Engineer: The target is 2-methoxy-6-polyprenyl-1,4-benzoquinol methylase, mitochondrial.

Target sequence: MKIKMDIEAHALEILEKVGIKRGKTVLDFGCGSGTYTIPAAKIVGKEGKVYALDKDKKVLDELMQKAESAGLGNIKRIDASGELKIPLADESVDTVLLYDVFHSYYFSQVADRRKLLEEVYRVSKRDAIISVWPKHMESEAKEEIENANFYLQREYFWTLIHDNEDIEKGKVLNFRKRM

Starting binder: VTVTLGGRVTVRRLQDAVERALDGEPLTEESADRVNRAFLRAPDDPDARDFRFKTDDGSFVIRVTI

Computed backbone of the complex, before any changes:
Amino acid sequence: MKIKMDIEAHALEILEKVGIKRGKTVLDFGCGSGTYTIPAAKIVGKEGKVYALDKDKKVLDELMQKAESAGLGNIKRIDASGELKIPLADESVDTVLLYDVFHSYYFSQVADRRKLLEEVYRVSKRDAIISVWPKHMESEAKEEIENANFYLQREYFWTLIHDNEDIEKGKVLNFRKRM
Amino acid sequence: VTVTLGGRVTVRRLQDAVERALDGEPLTEESADRVNRAFLRAPDDPDARDFRFKTDDGSFVIRVTI
């Protein structure tokens, strides 16, 4: 008999813990193949939606095929073009996921991360949660995010699964907008 | 007997380690408890984490120090 890790159940647990709820709008920035996108879509349900944003068109194709196979109609893909603008309205998102973004080669420069955070602030509702998995860049993420008019609300000591394969201990950091 | 995962921990490596610890027996509450003792050095280890596994018949949690 073959034993499989229930990767989706693990992802559902952390997403519920960080505050994703039924009926909400989520932006999964740097979504990859959808390790967190698919579970988020299941949590928010038909009355909510998930924006899945990534630069890699191939992984978005795979994600959208997975969503279709799972009968999920509440995921909308956003193909990033390299510009640090999020094509969403001001104050339209309840939750932003920045999982493994600060580590990414695509955001190796502080200035690029600052531009990203300005856009995250713009699209986030006043009561939005910005949930961050910074990997080894915890100190930089805290400093840079707080300098972008957010404040750290809560830390979760957790284990995250990256690309449906890598298991890594770390912290998930929840931020709120500083008003 | 304690099972130690050296180096990078992956889904495949953890699945393989759990399968080896089961030694051909099906995953049940009793066998999961035995496997859990193999991966957990101390019952209240602050570094232990829960991982859910599934079979055709249900799902189980293994608590692992990683």
């Amino acid at each position: 008999m073959k034993i499989k890790m229930d990767i989706e159940a693990h992802a559902l647990e952390i997403l519920e813990k960080v505050g994703i709820k039924r009926g909400k709008t989520v932006l999964d920035f740097g979504c990859g193949s959808g390790t967190y996108t698919i579970p988020a879509a299941k949590i928010v349900g038909k009355e909510g939606k998930v924006y899945a944003l990534d630069k890699d068109k191939k992984v978005l194709d795979e994600l959208m095929q997975k969503a279709e196979s799972a009968g999920l109609g509440n995921i909308k893909r956003i193909d990033a073009s390299g510009e640090l603008k999020i094509p969403l309205a001001d104050e339209s998102v309840d939750t932003v996921l920045l999982y493994d973004v600060f580590h990414s080669y695509y955001f190796s420069q502080v200035a690029d991360r600052r531009k990203l955070l300005e856009e995250v602030y713009r699209v986030s509702k006043r009561d939005a949660i910005i949930s961050v998995w910074p990997k080894h860049m915890e100190s930089e993420a805290k400093e840079e995010i707080e300098n972008a008019n957010f404040y750290l609300q809560r830390e979760y000591f957790w284990t995250l699964i990256h690309d449906n394969e890598d298991i890594e201990k770390g912290k998930v950091l929840n931020f709120r907008k500083r008003m | 007997v304690t099972v130690t995962l050296g180096g990078r921990v992956t889904v495949r490596r953890l699945q393989d380690a759990v399968e080896r610890a089961l030694d051909g027996e099906p995953l049940t509450e009793e066998s999961a408890d035995r496997v859990n003792r193999a991966f957990l050095r101390a019952p209240d280890d602050p570094d232990a984490r829960d991982f859910r596994f599934k079979t055709d018949d249900g799902s189980f949690v293994i608590r692992v120090t990683i």

Analyst: All structures and outcomes here are computed predictions, with nothing measured experimentally.

Engineer: What does p.Asp47Gly/p.Arg52Glu/p.Phe53Tyr do to the binder?

Analyst: It scores below the starting sequence. Originally, loop residue Asp47 forms a salt bridge with target Lys169. In the binder's second strand, Arg52 pairs backbones with target Asp6, and Phe53 rests against target Ile3, Lys4 and Met5. The variant has no reliable placement, but losing the bridge, putting an acid beside target Asp6 or burying a hydroxyl could each hurt.

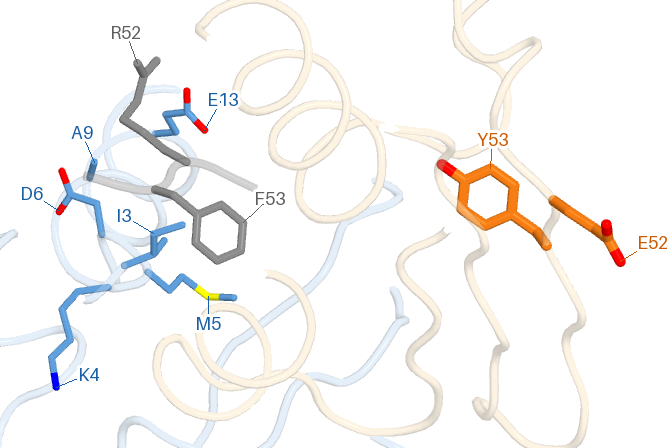
Substitutions p.Phe53Tyr/p.Arg52Glu are overlaid on the parent pose near target Ile3, Lys4, Met5 and Asp6, with old side chains gray, new ones orange and target residues blue. These views use one predicted model apiece and draw its polar contacts as dashes; the description keeps to bonds found in a majority of the models.

Engineer: What about p.Thr10Val/p.Leu27Ala/p.Arg52Ile?

Analyst: That gives a predicted loss. In the first strand, valine lacks the hydroxyl of Thr10 and loses its hydrogen bond to target Glu165; neighbouring binder Val11 loses its backbone bond there too. Shortening loop residue Leu27 removes packing against target Ile3. Ile52 preserves the pairing with target Asp6, so the other substitutions seem likelier causes.

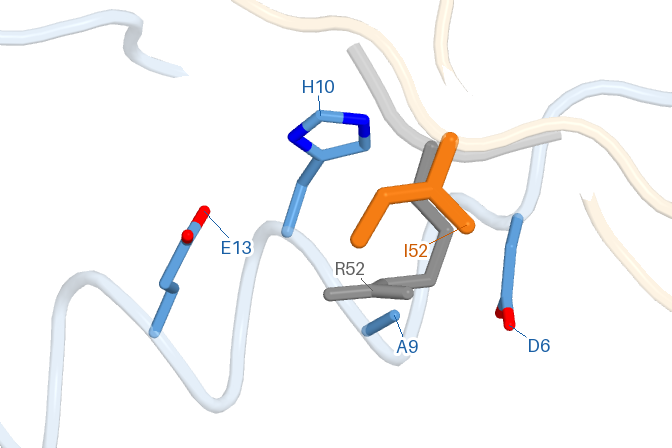
Substitution p.Arg52Ile is shown with target Asp6, Ala9, His10 and Glu13.

Engineer: And p.Val11Leu/p.Gln15Pro/p.Arg49Pro?

Analyst: It scores far below the parent sequence, and its position on the target is uncertain. In the parent's first helix, Val11 fits among target Met5, Ile7, Glu165 and Ile167, while Gln15 hydrogen-bonds to the target's Met5 backbone. Arg49, in the second strand, lies against target Thr159. Leucine may crowd its site, and prolines, lacking a backbone NH, could disrupt both helix and strand.

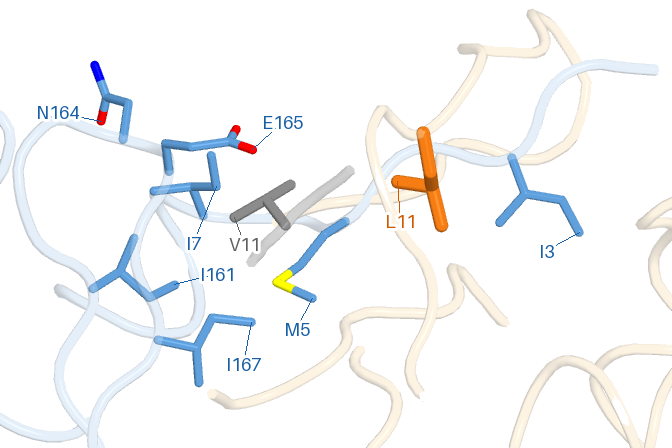
Substitution p.Val11Leu is overlaid on the parent pose near target Met5, Ile7, Glu165 and Ile167.

Engineer: How does p.Val11Leu/p.Arg49Pro/p.Phe53Leu fare?

Analyst: The predicted loss is large, again without a dependable pose, so a proline in the helix isn't needed for such a drop. Leu53 gives up the broad ring that covered target Ile3 through Met5, though its effect cannot be separated from the two repeated substitutions.

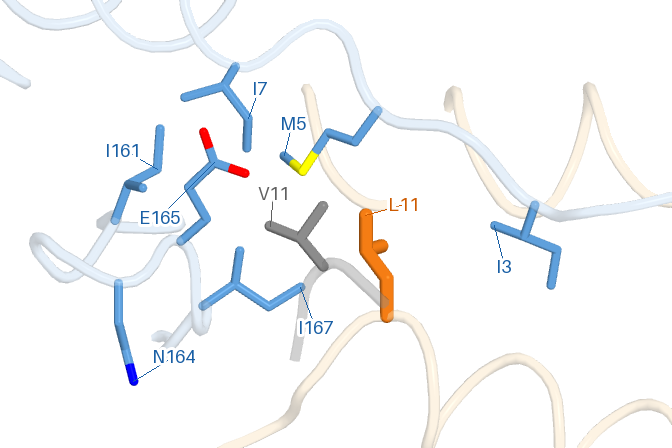
Substitution p.Val11Leu appears among target Met5, Ile7, Ile161 and Ile167.

Engineer: What happens with p.Leu14Asn/p.Pro46Asn/p.Arg49Met?

Analyst: This scores far below the parent sequence. Leu14, in the first helix, contacts target Met5 and Ile167, a hydrophobic patch that probably suits asparagine poorly. Pro46 has no lasting target contact but may stiffen its loop, and Met49 changes the side chain beside target Thr159. With no trustworthy pose, these explanations remain tentative.

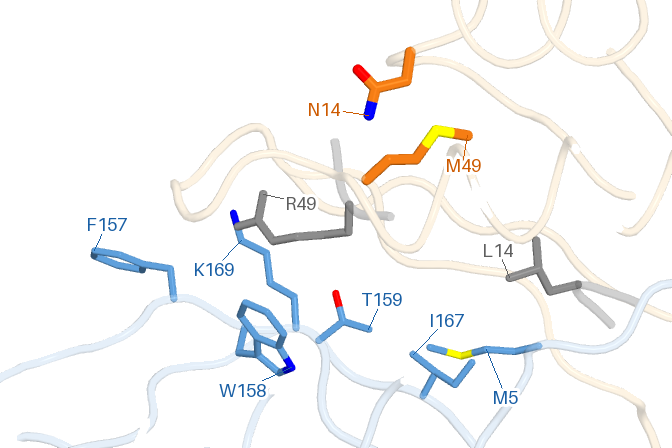
Substitutions p.Arg49Met/p.Leu14Asn are shown with target Met5, Trp158, Thr159 and Ile167.

Engineer: And p.Glu19Asn/p.Pro46Ile/p.Phe51Ile?

Analyst: A predicted loss. Phe51, in the second strand, spans target Met5, His10, Thr159 and Ile167, whereas isoleucine reaches only Met5 and Thr159. In the first helix, Asn19 keeps the hydrogen bond to the target's Ile3 backbone but loses glutamate's packing there. Position 46 stays off the interface. Reduced coverage plausibly outweighs new contacts nearby, including a backbone bond from binder Arg52 to target His10.

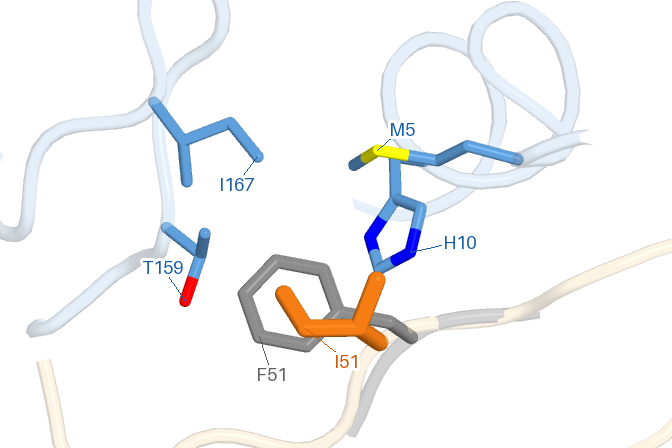
Substitution p.Phe51Ile faces target Met5, His10, Thr159 and Ile167.

Engineer: What comes of p.Val11Leu/p.Phe51Tyr/p.Ile66Val?

Analyst: It scores far below the parent sequence and cannot be placed reliably. Tyr51 adds a hydroxyl to a ring in largely hydrophobic surroundings, and Val66 shortens the terminal side chain that lay against target Lys169. Either might contribute, although Leu11 is a recurring suspect.

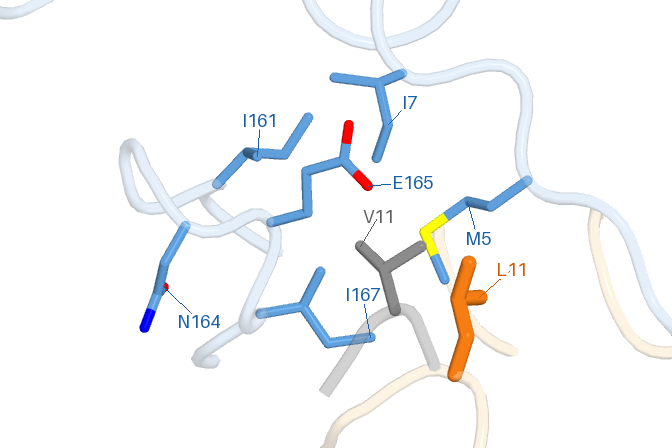
Substitution p.Val11Leu is drawn beside target Met5, Ile7, Glu165 and Ile167.

Engineer: How about p.Gln15Lys/p.Phe51His/p.Phe53Pro?

Analyst: That brings a large predicted loss, with the pose unresolved. Both phenylalanines contacting target Met5 are replaced, one by a smaller polar ring and the other by a residue that disrupts strands. Lys15 also puts a positive charge where glutamine touched target Lys4, which may cause repulsion.

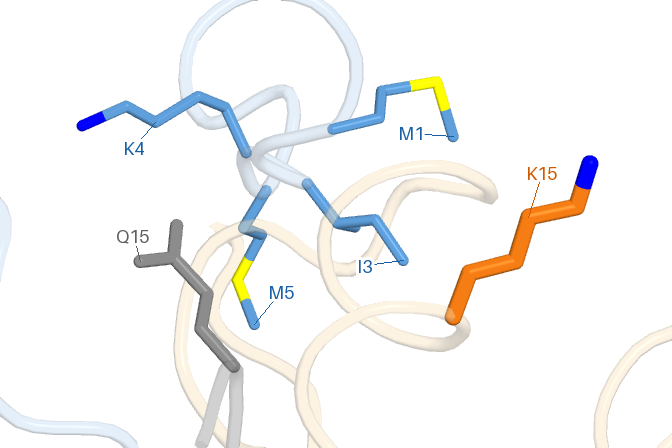
Substitution p.Gln15Lys is overlaid on the parent pose near target Met1, Ile3, Lys4 and Met5.

Engineer: And p.Val9Ile/p.Arg49Gln/p.Lys54Tyr?

Analyst: This scores above the parent sequence and replaces it. Where Arg49 simply rested against target Thr159, glutamine also hydrogen-bonds to its backbone and side chain and contacts target Trp158. An amide can both donate and accept hydrogen bonds, which suits that site. In the first strand, Ile9 retains backbone pairing and packing with target Ile167. In the second, Tyr54 retains the backbone bond to target Lys4 and contact with Asp6. Gln49 is the most visible explanation, though it isn't isolated.

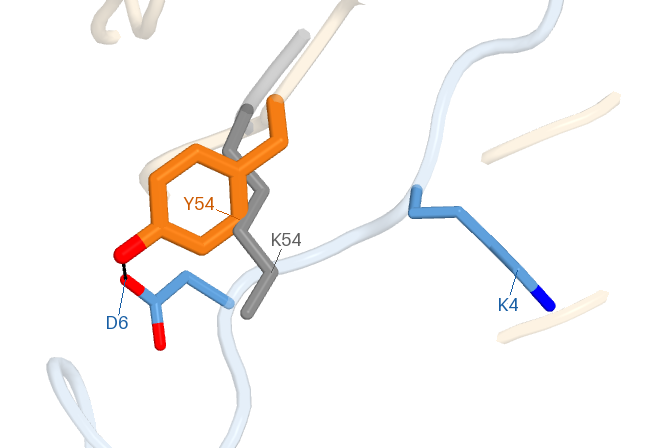
Substitution p.Lys54Tyr is shown beside target Lys4 and Asp6.

Engineer: From that parent, what does p.Thr2Val/p.Asn36Ser/p.Ala42Ser do?

Analyst: It yields a predicted gain, and all three substitutions carry forward. Binder positions 2 and 42 are in loops and 36 is in the second helix; none holds a steady target contact before or after. Elsewhere, binder Leu27 gains packing with target Ile3 while binder Val18 loses it, among other small shifts. The contacts don't explain this gain.

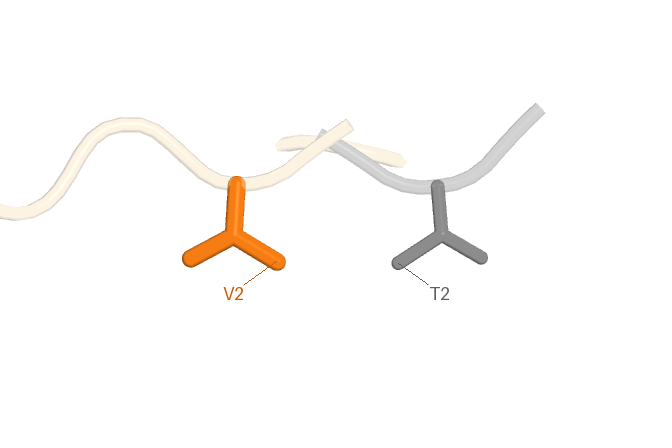
Substitution p.Thr2Val is shown with the old binder overlaid on the new pose and no target residue close enough to draw.

Engineer: What about p.Gly6Arg/p.Gln15Ala/p.Ile66Val?

Analyst: It scores below the parent sequence. Ala15 only grazes target Ile3, giving up glutamine's packing against target Lys4 and Met5 and its bond to the Met5 backbone. That seems the likeliest cost, since loop residue Arg6 makes no lasting contact and Val66 still engages the target, touching Thr159 and bonding through its backbone to Lys169.

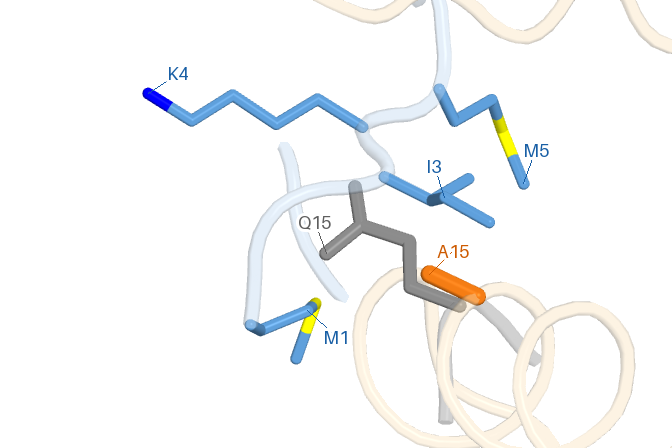
Substitution p.Gln15Ala appears with target Met1, Ile3, Lys4 and Met5.

Engineer: How does p.Val11Leu/p.Gln49Glu/p.Ser59Ala compare?

Analyst: It shows a large predicted loss. Glu49 keeps glutamine's contacts and adds a salt bridge to target Lys169, while position 59, in the third strand, stays off the interface. Leu11 keeps its backbone bond but loses target Ile167, and binder Leu14 and Gln15 lose their packing with target Met5. The bulkier leucine may displace the helix, which would fit the earlier variants containing it.

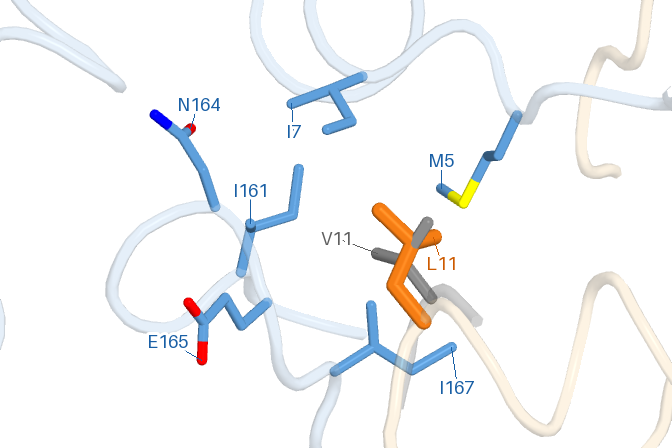
Substitution p.Val11Leu is shown among target Met5, Ile7, Glu165 and Ile167.

Engineer: And p.Arg12Ala/p.Leu22Phe/p.Phe53Tyr?

Analyst: That scores far below the parent sequence. In the first helix, position 12 has no steady contact in either design, while Phe22 lies against target Met1 instead of Ile3. Tyr53 still meets target Ile3 and Met5 and adds Lys4. However, binder Gln15 and Tyr54 lose packing with target Met5, and binder Leu27 with target Ile3. The larger side chains may be unsettling their neighbours.

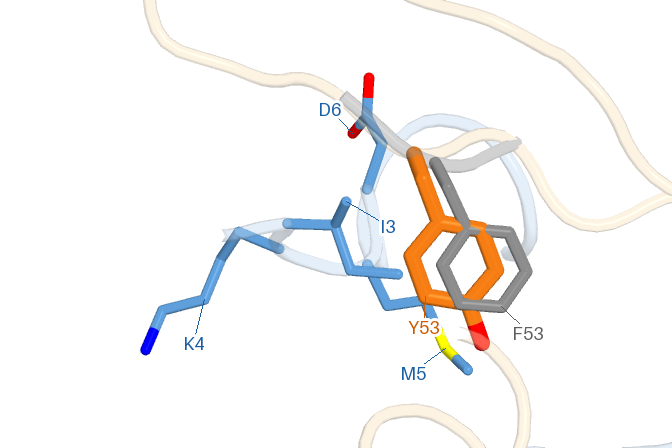
Substitution p.Phe53Tyr is drawn with target Ile3, Lys4, Met5 and Asp6.

Engineer: What happens with p.Val11Leu/p.Gln15Leu/p.Phe53Tyr?

Analyst: The predicted loss is large, and no convincing pose emerges. Leu15 cannot make glutamine's side-chain hydrogen bond to the target's Met5 backbone, while Leu11 and Tyr53 add bulk around that same methionine. Both appeared in earlier losses, always alongside other substitutions.

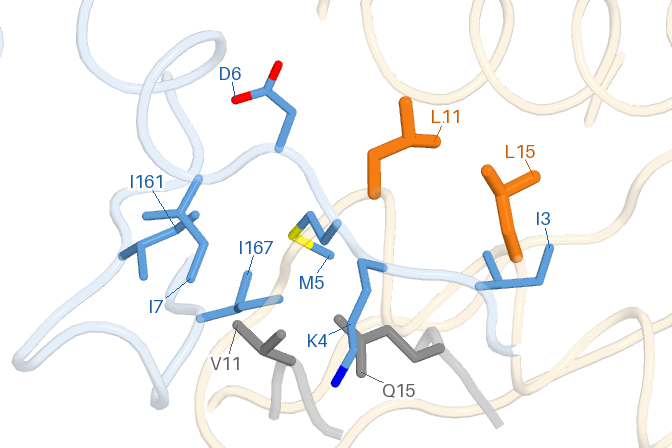
Substitutions p.Val11Leu/p.Gln15Leu are overlaid on the parent pose near target Lys4, Met5, Ile7 and Ile167.

Engineer: And p.Thr10Ser/p.Gln15Glu/p.Glu30Ala?

Analyst: It scores above the parent sequence and is kept. Glu15 preserves glutamine's packing with target Lys4 and Met5 and the bond to the Met5 backbone. Its charge may suit the nearby lysine, although no salt bridge is predicted. Ser10 only brushes target Glu165 and Asp166, where threonine lay against Glu165, and position 30, in the second helix, stays off the interface. Binder Gly7 gains a backbone bond to target Lys169, and binder Arg8 reaches target His162 while nearing the like-charged Lys135. Binder Leu14 loses target Met5, so that contact appears dispensable. No single substitution can take the credit.

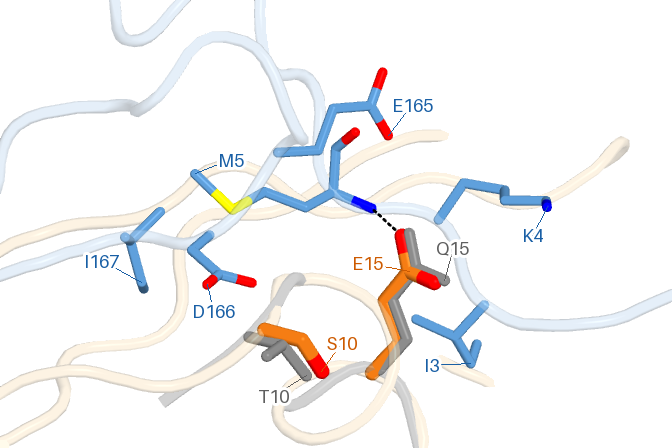
Substitutions p.Gln15Glu/p.Thr10Ser appear with target Lys4, Met5, Glu165 and Asp166.

Engineer: Which design is best overall?

Analyst: The one combining p.Val9Ile/p.Arg49Gln/p.Lys54Tyr, p.Thr2Val/p.Asn36Ser/p.Ala42Ser and p.Thr10Ser/p.Gln15Glu/p.Glu30Ala. It scores far above the start, and its interface is predicted with confidence.

Final binder: VVVTLGGRISVRRLEDAVERALDGEPLTEASADRVSRAFLRSPDDPDAQDFRFYTDDGSFVIRVTI

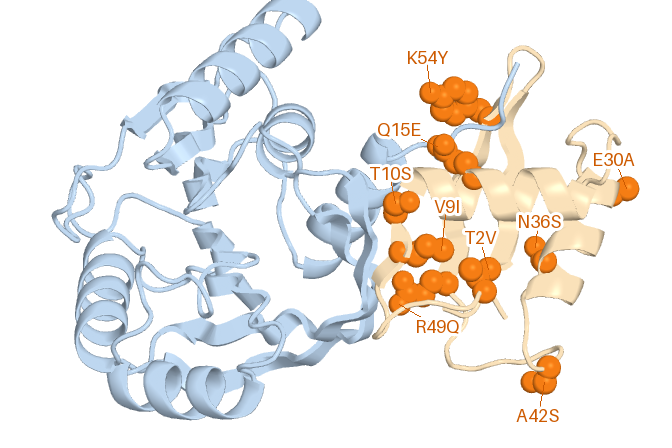
The final complex shows the target in pale blue and the binder in pale orange, with side chains that differ from the start as orange spheres.

Engineer: What does this target want from a binder?

Analyst: The predictions favor backbone pairing along two stretches. Binder Gly7, Ile9 and Val11 pair with target Lys169, Ile167 and Glu165, while binder Arg52 and Tyr54 pair with target Asp6 and Lys4. Hydrophobic side chains complete the fit: a compact valine at 11 and phenylalanines at 51 and 53 around target Met5, and leucines at 22 and 27 against target Ile3.

They also favor polar side chains long enough to reach the target's backbone: binder Glu15 to Met5, Glu19 to Ile3, and Gln49 to Phe157 and Thr159. Binder Arg8 adds salt bridges to target Asp166 and Glu168.

They disfavor leucine at 11, replacing either phenylalanine, losing the hydrogen bond acceptor at 15, and prolines in the contacting helix or strand. Because the substitutions came in groups, each of these preferences is an inference.